User: The target is a bacterial protein of the RidA family, and the binder is a nanobody.

Target sequence: MALSKKRKPARRKSARQEISVPGLNPPISHYTDAVRFGNLLFLSGLAPLDAKGRLVGGSDPAKQTLKIFRNMKRILDAAGVGFGDVLKVTVYLTHIADRPKINPVRQAFFGKSRPASTLVEVSNLVIPGMRVEIEAVVGLPD

Starting nanobody: QVQLQESGGGLVQPGGSLRLSCAASGTTVSDVDMGWYRQAPGKERELVASIFTSGFTDYAESVEGRFTISRDNVKNTLYLQMNSLKPEDTAMYYCRDDDSMSWGQGTQVTVSS

A model of the two together, with the target as the first chain:
């Protein structure tokens, strides 16, 4: 009796696709800007960095959040979708008291669209002076 | 279907001003996110300014303080007021309905001495 305990499915290139978006900071670790799987797009955590990896917004969490969403828009544009297609955001803050300072920026970009959301405080973020990092899951049209 | 027609480009000296217009049909400019983009020869098309349905406006760092995006909901028209123009602003300028990803055909802005 032939035993097939593990059948490896044929891995299609279109099933999982790594995406690198021009104009974003170069990766500072082992990651890409986004990964597509089917009709879902998973964004790496976005930092408030310019294309040269410099922190934008100083110590102002609202300005940092603004830069994060400018960076997110580059990825959304590359995927042919908009903020209304974002399904889930996760917001990492170094200071939980910054929540009311960044909420108006979230509302400005998402408008009437309201993604699922997690917001938490963390003990540290990767770049000195970073107060905000945001990751997202985005729906793509079939 | 969304149709967008840009106008108002031209040749201008450094320090001058232009106002670009984008007449829209098939969409309502107040109901969608709208943007101005530009493409210089040999470069990728880049975002210049956005106006969101919330009324929030946002600008590329290179134009902040000099350019103003606005809309006239009665005329269903998007505008870009460009002041203190620099040679680096020379590009083809496009409006886009960011919800439908629809582009206009563009209007040329040339800033030279």
């Amino acid at each position: 009796m032939a035993l097939s305990k593990k059948r490896k499915p044929a891995r299609r290139k279109s099933a999982r696709q790594e995406i690198s978006v021009p104009g974003l900071n170069p990766p500072i670790s082992h990651y890409t800007d986004a990964v597509r799987f089917g009709n879902l797009l998973f964004l790496s955590g976005l930092a408030p960095l310019d294309a040269k990896g410099r922190l934008v917004g100083g110590s102002d969490p609202a300005k940092q959040t603004l830069k994060i969403f400018r960076n997110m828009k580059r990825i959304l544009d590359a995927a042919g979708v908009g903020f209304g297609d974002v399904l889930k955001v996760t917001v990492y803050l170094t200071h939980i008291a910054d929540r009311p300072k960044i909420n108006p920026v979230r509302q400005a970009f998402f408008g009437k669209s309201r993604p699922a959301s997690t917001l938490v405080e963390v003990s540290n973020l990767v770049i000195p002076g970073m107060r905000v990092e945001i990751e997202a899951v985005v729906g793509l049209p079939d | 279907q969304v149709q967008l027609q840009e106008s108002g480009g031209g040749l201008v000296q450094p320090g001058g001003s232009l106002r670009l217009s984008c007449a829209a049909s098939g969409t309502t400019v107040s109901d969608v996110d709208m943007g101005w983009y530009r493409q210089a020869p040999g470069k990728e098309r880049e975002l210049v300014a956005s106006i969101f349905t919330s009324g929030f406006t946002d600008y590329a760092e290179s134009v902040e303080g000099r350019f103003t995006i606005s809309r006239d909901n009665v005329k269903n028209t998007l505008y870009l007021q460009m002041n203190s123009l620099k040679p680096e602003d020379t590009a083809m300028y496009y409006c886009r309905d960011d919800d439908s990803m629809s582009w206009g055909q563009g209007t040329q802005v040339t800033v030279s001495s």

What is the site like?

Expert: It is mostly helical, with adjoining loops. The target offers a hydrophobic patch of Leu66, Phe83, Ala108 and Phe109, the charged Arg70, Lys73, Asp77 and Lys112, and a loop through Gly80, Val81 and Gly82. All structures and binding outcomes here come from computation, not measurement. Nanobody residues are numbered sequentially along the chain.

User: With the starting nanobody as the baseline, what do Asp31→Leu and Met101→Arg do together?

Expert: Asp31 in CDR1 grazes the target's Lys112, and Met101 in CDR3 rests on its Gly80 and Val81. Predicted binding is reduced. The mutant has no reliable pose. Arginine may suit that uncharged loop poorly, or leucine may forfeit an attraction to Lys112, but the effects cannot be separated.

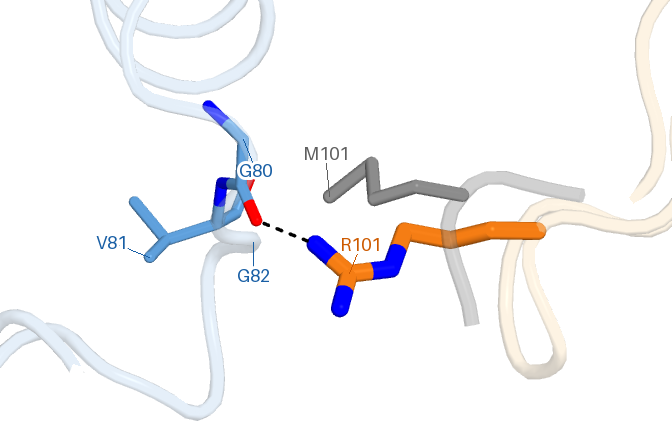
Met101→Arg beside the target's Gly80, Val81 and Gly82, with the old side chain gray, the new one orange and target residues blue. The close-ups each come from a single predicted structure, whose polar contacts are dashed; the text counts only contacts that most of the models share.

User: What about Ser54→Asp?

Expert: Ser54 in CDR2 lies against the target's Ala108 and hydrogen-bonds to its backbone. The calculation disfavors this change and cannot place the mutant with confidence. A serine hydroxyl can donate a hydrogen bond to a backbone carbonyl, whereas aspartate normally cannot, which may explain the loss.

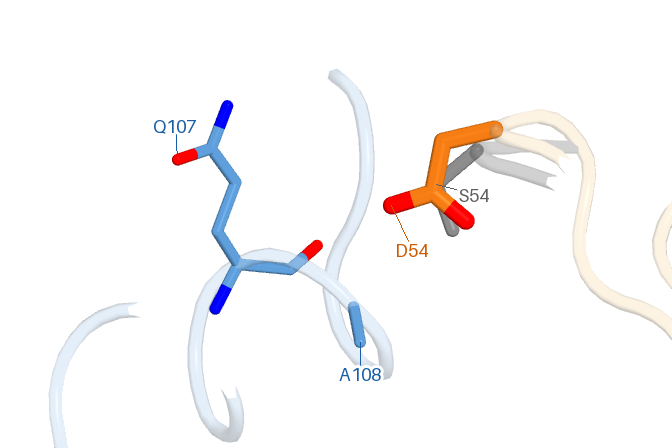
Ser54→Asp, overlaid on the baseline pose, with the target's Gln107 and Ala108.

User: And Phe52→Trp with Asp58→Ser?

Expert: Both are in CDR2, where Phe52 sits against the target's Phe83 and Phe109, and Asp58 forms a salt bridge with its Arg70. By the model, this mutant is much less likely to bind. Its pose is uncertain. Tryptophan may be too bulky, and serine cannot supply the charge, so either could be responsible.

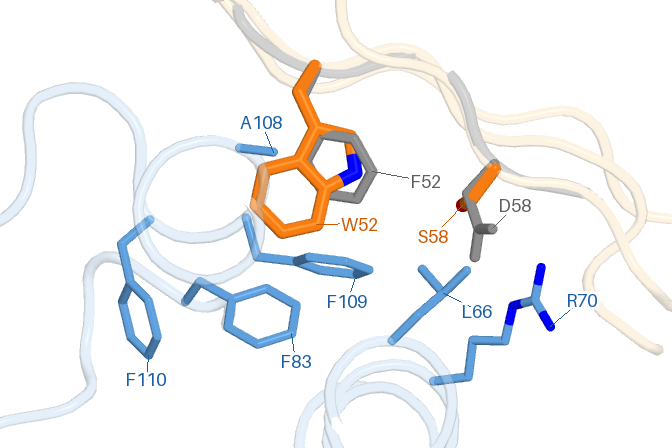
Phe52→Trp and Asp58→Ser, overlaid on the baseline pose, with target residues including Arg70, Phe83 and Phe109.

User: How does Phe52→Met fare?

Expert: It replaces the ring touching the target's Phe83 and Phe109, and the modelled interaction gets weaker. No dependable pose emerges. Methionine is hydrophobic but flexible, and probably matches those two phenylalanines less well than a flat ring does.

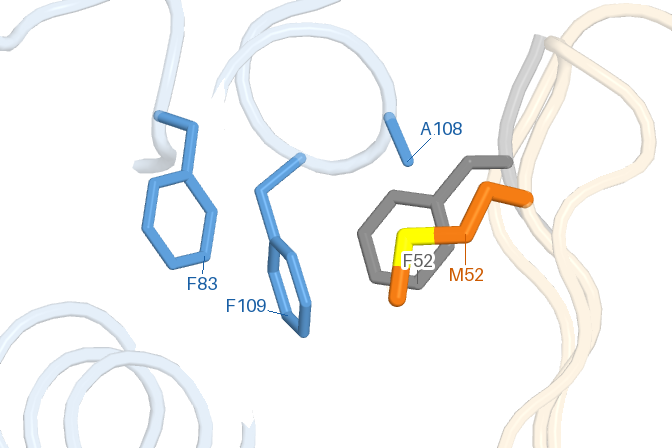
Phe52→Met with the target's Phe83, Ala108 and Phe109.

User: What about Phe52→Tyr?

Expert: This adds a hydroxyl to the same ring beside the target's Phe83 and Phe109. Predicted binding is greatly improved, and the mutant becomes the baseline. Tyr52 keeps both contacts, while the nanobody's framework Tyr37, already hydrogen-bonded to the target's Lys73, now also touches and hydrogen-bonds to Asp77. The hydroxyl has no evident partner, so the gain may come from a small shift in how the nanobody sits.

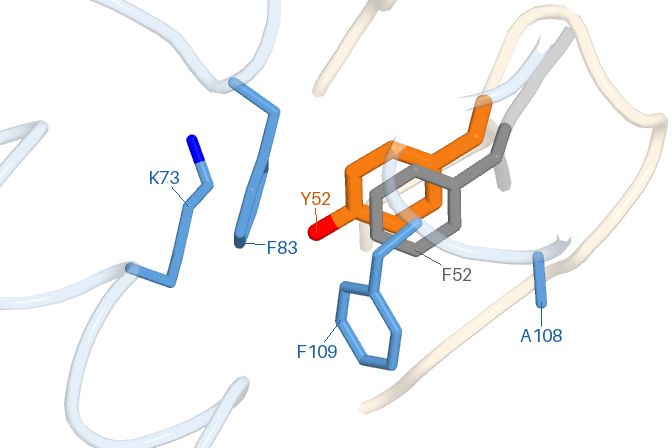
Phe52→Tyr with the target's Lys73, Phe83, Ala108 and Phe109.

User: What happens with Asp98→Gly?

Expert: Asp98 in CDR3 makes a salt bridge with the target's Lys73. Predicted binding is essentially unchanged, so the baseline stays. Gly98 only brushes the target's Gly80, Val81 and Gly82, and the nanobody's Met101 loses touch with Val81. However, the nanobody's Arg96 is no longer near the like-charged Lys73, and that relief may offset the lost bridge.

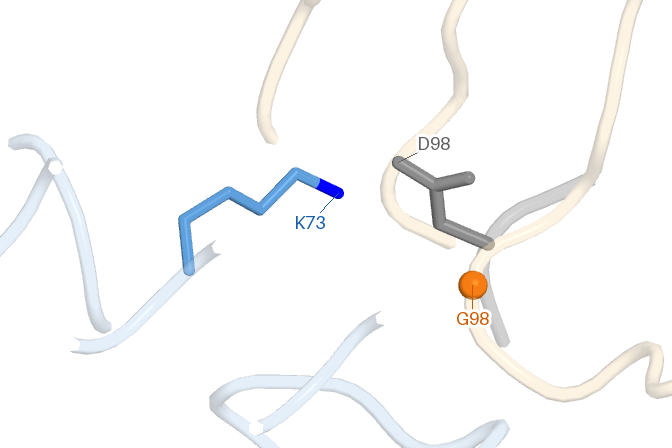
Asp98→Gly with the target's Lys73.

User: How about Thr57→Ala with Arg96→Lys?

Expert: Thr57 in CDR2 has no lasting contact with the target. Arg96 in CDR3 forms a salt bridge with the target's Asp77 but lies near its positive Lys73. The pair is predicted to boost binding, and both changes enter the baseline. Lys96 keeps the bridge without the close approach to Lys73, although the nanobody's Asp98 now lies near the like-charged Asp77. Ala57 still makes no regular contact. Less repulsion from Lys73 is a plausible reason, but neither change is tested alone.

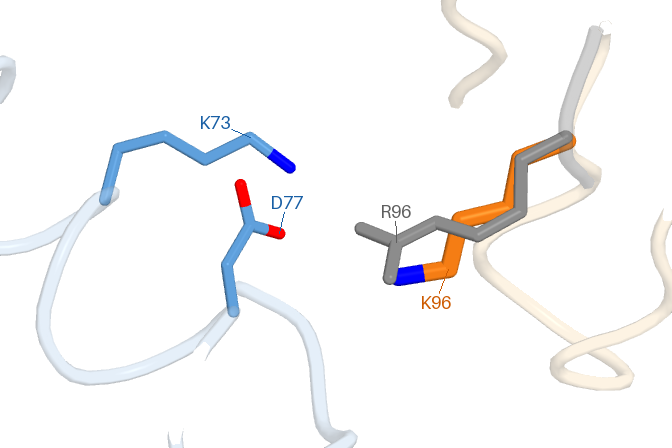
Arg96→Lys with the target's Lys73 and Asp77.

User: What does Tyr52→Ser do?

Expert: Tyr52 lies against the target's Phe83 and Phe109. With serine there, the modelled interaction gets much weaker, and the nanobody's placement is unclear. Serine keeps a hydroxyl but has no ring, which suggests that the aromatic surface is what this patch needs.

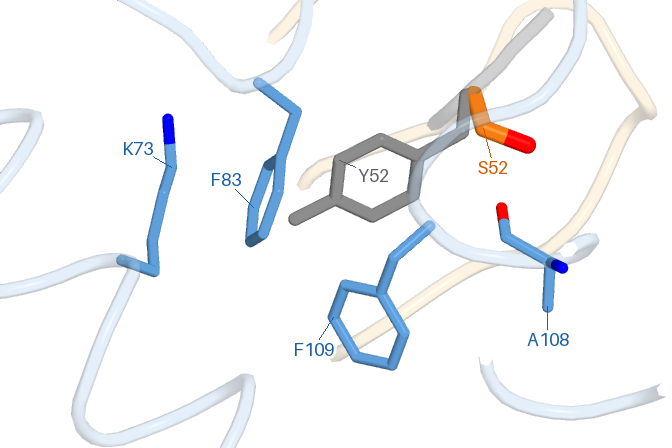
Tyr52→Ser, overlaid on the baseline pose, with the target's Lys73, Phe83, Ala108 and Phe109.

User: And Thr28→Ile?

Expert: Thr28 in CDR1 makes no consistent contact with the target. Predicted binding stays about level, and the change is not kept. Ile28 also finds no partner, so its extra hydrophobic surface presumably has nothing to act on.

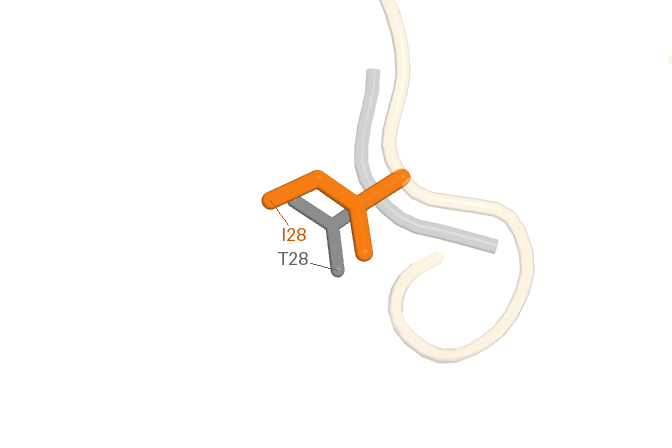
Thr28→Ile, with no target residue close enough to draw.

User: What about Tyr52→Phe with Asp99→Asn?

Expert: Tyr52 contacts the target's Phe83 and Phe109, while Asp99 in CDR3 has no steady partner. By the model, the mutant is about as likely to bind as the baseline, which stays in place. Phe52 touches the same two rings, and Asn99 remains free. Given tyrosine's earlier advantage, the two changes may cancel, or the hydroxyl may matter less in this background.

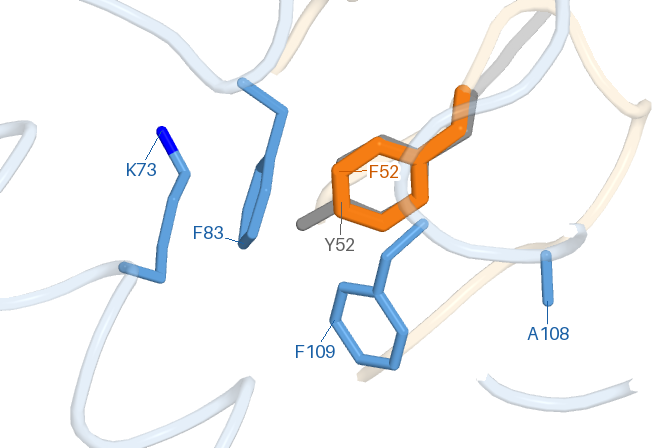
Tyr52→Phe with the target's Lys73, Phe83, Ala108 and Phe109.

User: How does Asp99→Ser fare?

Expert: Asp99 has no regular contact with the target to lose. The calculation favors the change, and Ser99 joins the baseline. Serine makes no steady contact either, so contacts do not explain the gain. Removing a negative charge next to the nanobody's Asp98 might help CDR3 indirectly.

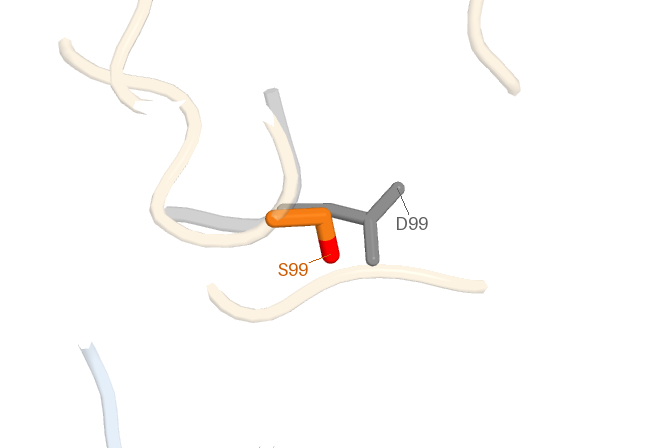
Asp99→Ser, with no target residue near enough to show.

User: What happens with Phe56→Asn?

Expert: Phe56 in CDR2 nestles against the target's Leu66, Ala108 and Phe109. The change is predicted to diminish binding sharply, and no trustworthy pose results. A small polar amide probably covers these nonpolar residues poorly.

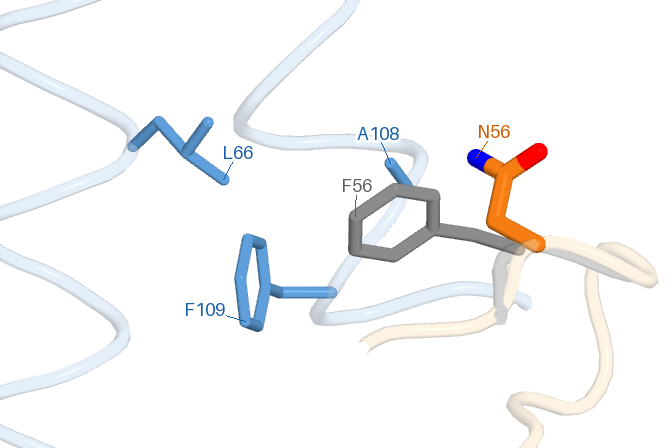
Phe56→Asn, overlaid on the baseline pose, with the target's Leu66, Ala108 and Phe109.

User: And Phe56→Ile?

Expert: This puts an aliphatic side chain in place of the ring touching the target's Leu66, Ala108 and Phe109. Predicted binding is greatly reduced, with the pose left in doubt. Hydrophobicity alone seems insufficient, perhaps because isoleucine lacks the ring's reach and flat face.

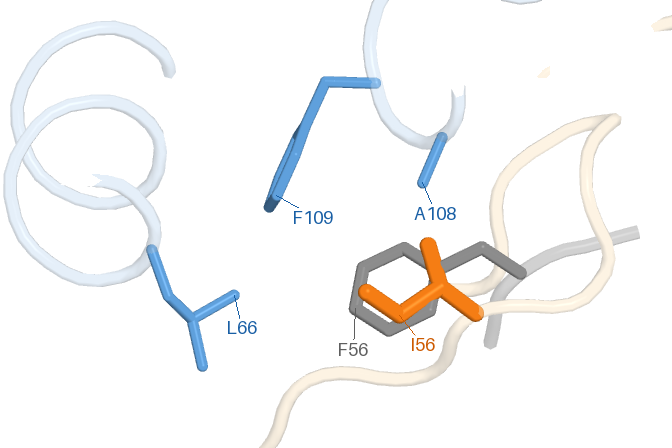
Phe56→Ile with the target's Leu66, Ala108 and Phe109.

User: What about Phe56→Val?

Expert: The same three contacts of Phe56 are at stake. The calculation strongly disfavors valine and settles on no clear pose. Being shorter than isoleucine, it probably also fails to span the patch.

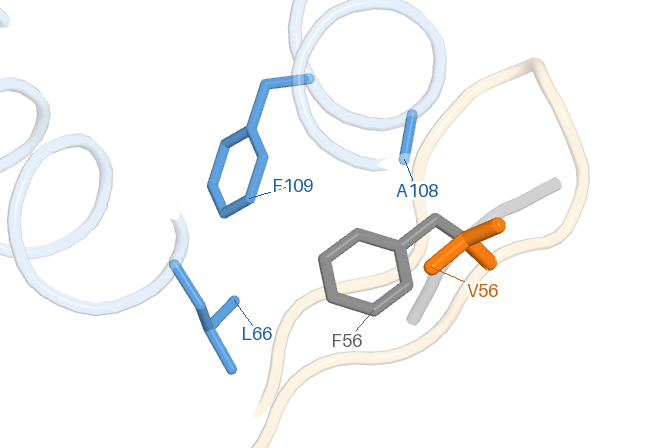
Phe56→Val with the target's Leu66, Ala108 and Phe109.

User: What do Tyr52→Gly and Ser54→Tyr do together?

Expert: Tyr52 meets the target's Phe83 and Phe109, and Ser54 hydrogen-bonds to the backbone of its Ala108. This mutant is far less likely to bind, by the model, and cannot be reliably positioned. Losing the ring at 52 could be enough, as serine there suggests, so the effect of the bulky Tyr54 is unknown.

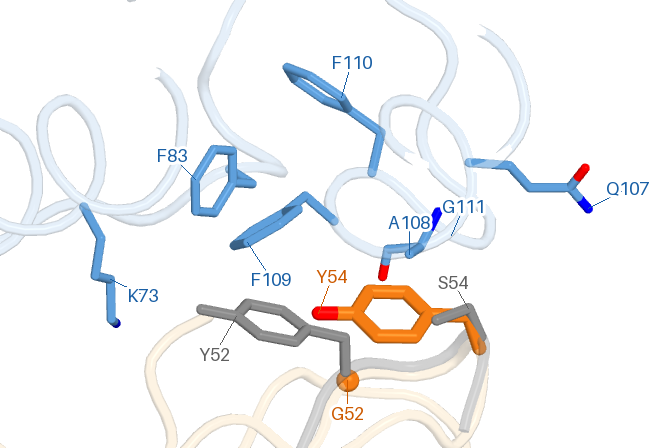
Tyr52→Gly and Ser54→Tyr, overlaid on the baseline pose, with target residues including Phe83, Ala108 and Phe109.

User: How about Phe56→Glu?

Expert: Here a charged side chain replaces the ring against the target's Leu66, Ala108 and Phe109. The modelled interaction gets far weaker, and the pose is unresolved. Besides the missing ring, burying a carboxylate against nonpolar residues is likely to be costly.

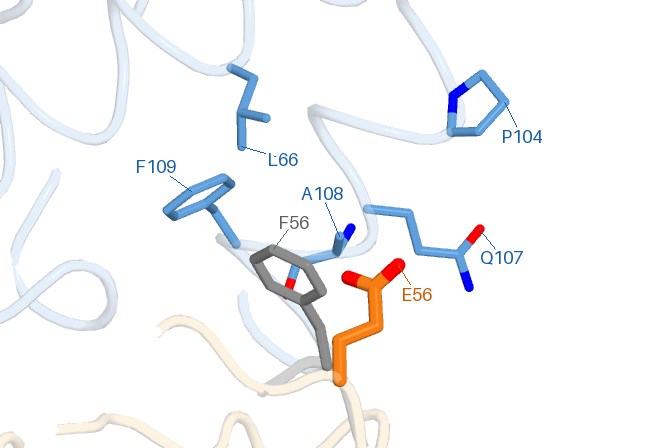
Phe56→Glu with target residues including Leu66, Ala108 and Phe109.

User: Which design comes out best overall?

Expert: It is the baseline carrying Phe52→Tyr, Thr57→Ala, Arg96→Lys and Asp99→Ser. Its predicted binding is greatly improved over the start, and its interface is modelled with confidence. In that model, the nanobody's Asp31 also forms a salt bridge with the target's Lys112, and its Thr53 hydrogen-bonds to that lysine's backbone.

Final nanobody: QVQLQESGGGLVQPGGSLRLSCAASGTTVSDVDMGWYRQAPGKERELVASIYTSGFADYAESVEGRFTISRDNVKNTLYLQMNSLKPEDTAMYYCKDDSSMSWGQGTQVTVSS

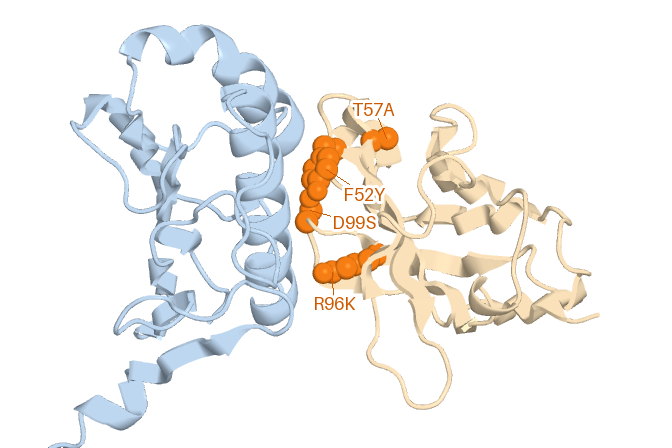
The whole final complex, with the target pale blue, the nanobody pale orange and the side chains that differ from the start as orange spheres.

User: What does this target want from a binder?

Expert: Above all, the predictions favor two aromatic rings in CDR2. Position 52 suits tyrosine, or phenylalanine with less support, against the target's Phe83 and Phe109. Position 56 suits phenylalanine against Leu66, Ala108 and Phe109. Between them, the small hydrogen-bonding Ser54 fits the target's Ala108 backbone.

Around this core, the favored design pairs the nanobody's Asp58 with the target's Arg70, Lys96 with Asp77, and Tyr37 with Lys73 and Asp77, while Met101 covers Gly80 and Val81. The individual worth of these contacts is less certain, and the bridge from Asp98 to the target's Lys73 appears dispensable where it is tested. Away from direct contact, serine is favored over aspartate at nanobody position 99.

The predictions argue against aspartate at 54 and against giving up the ring at 52 or 56, even for another hydrophobic side chain.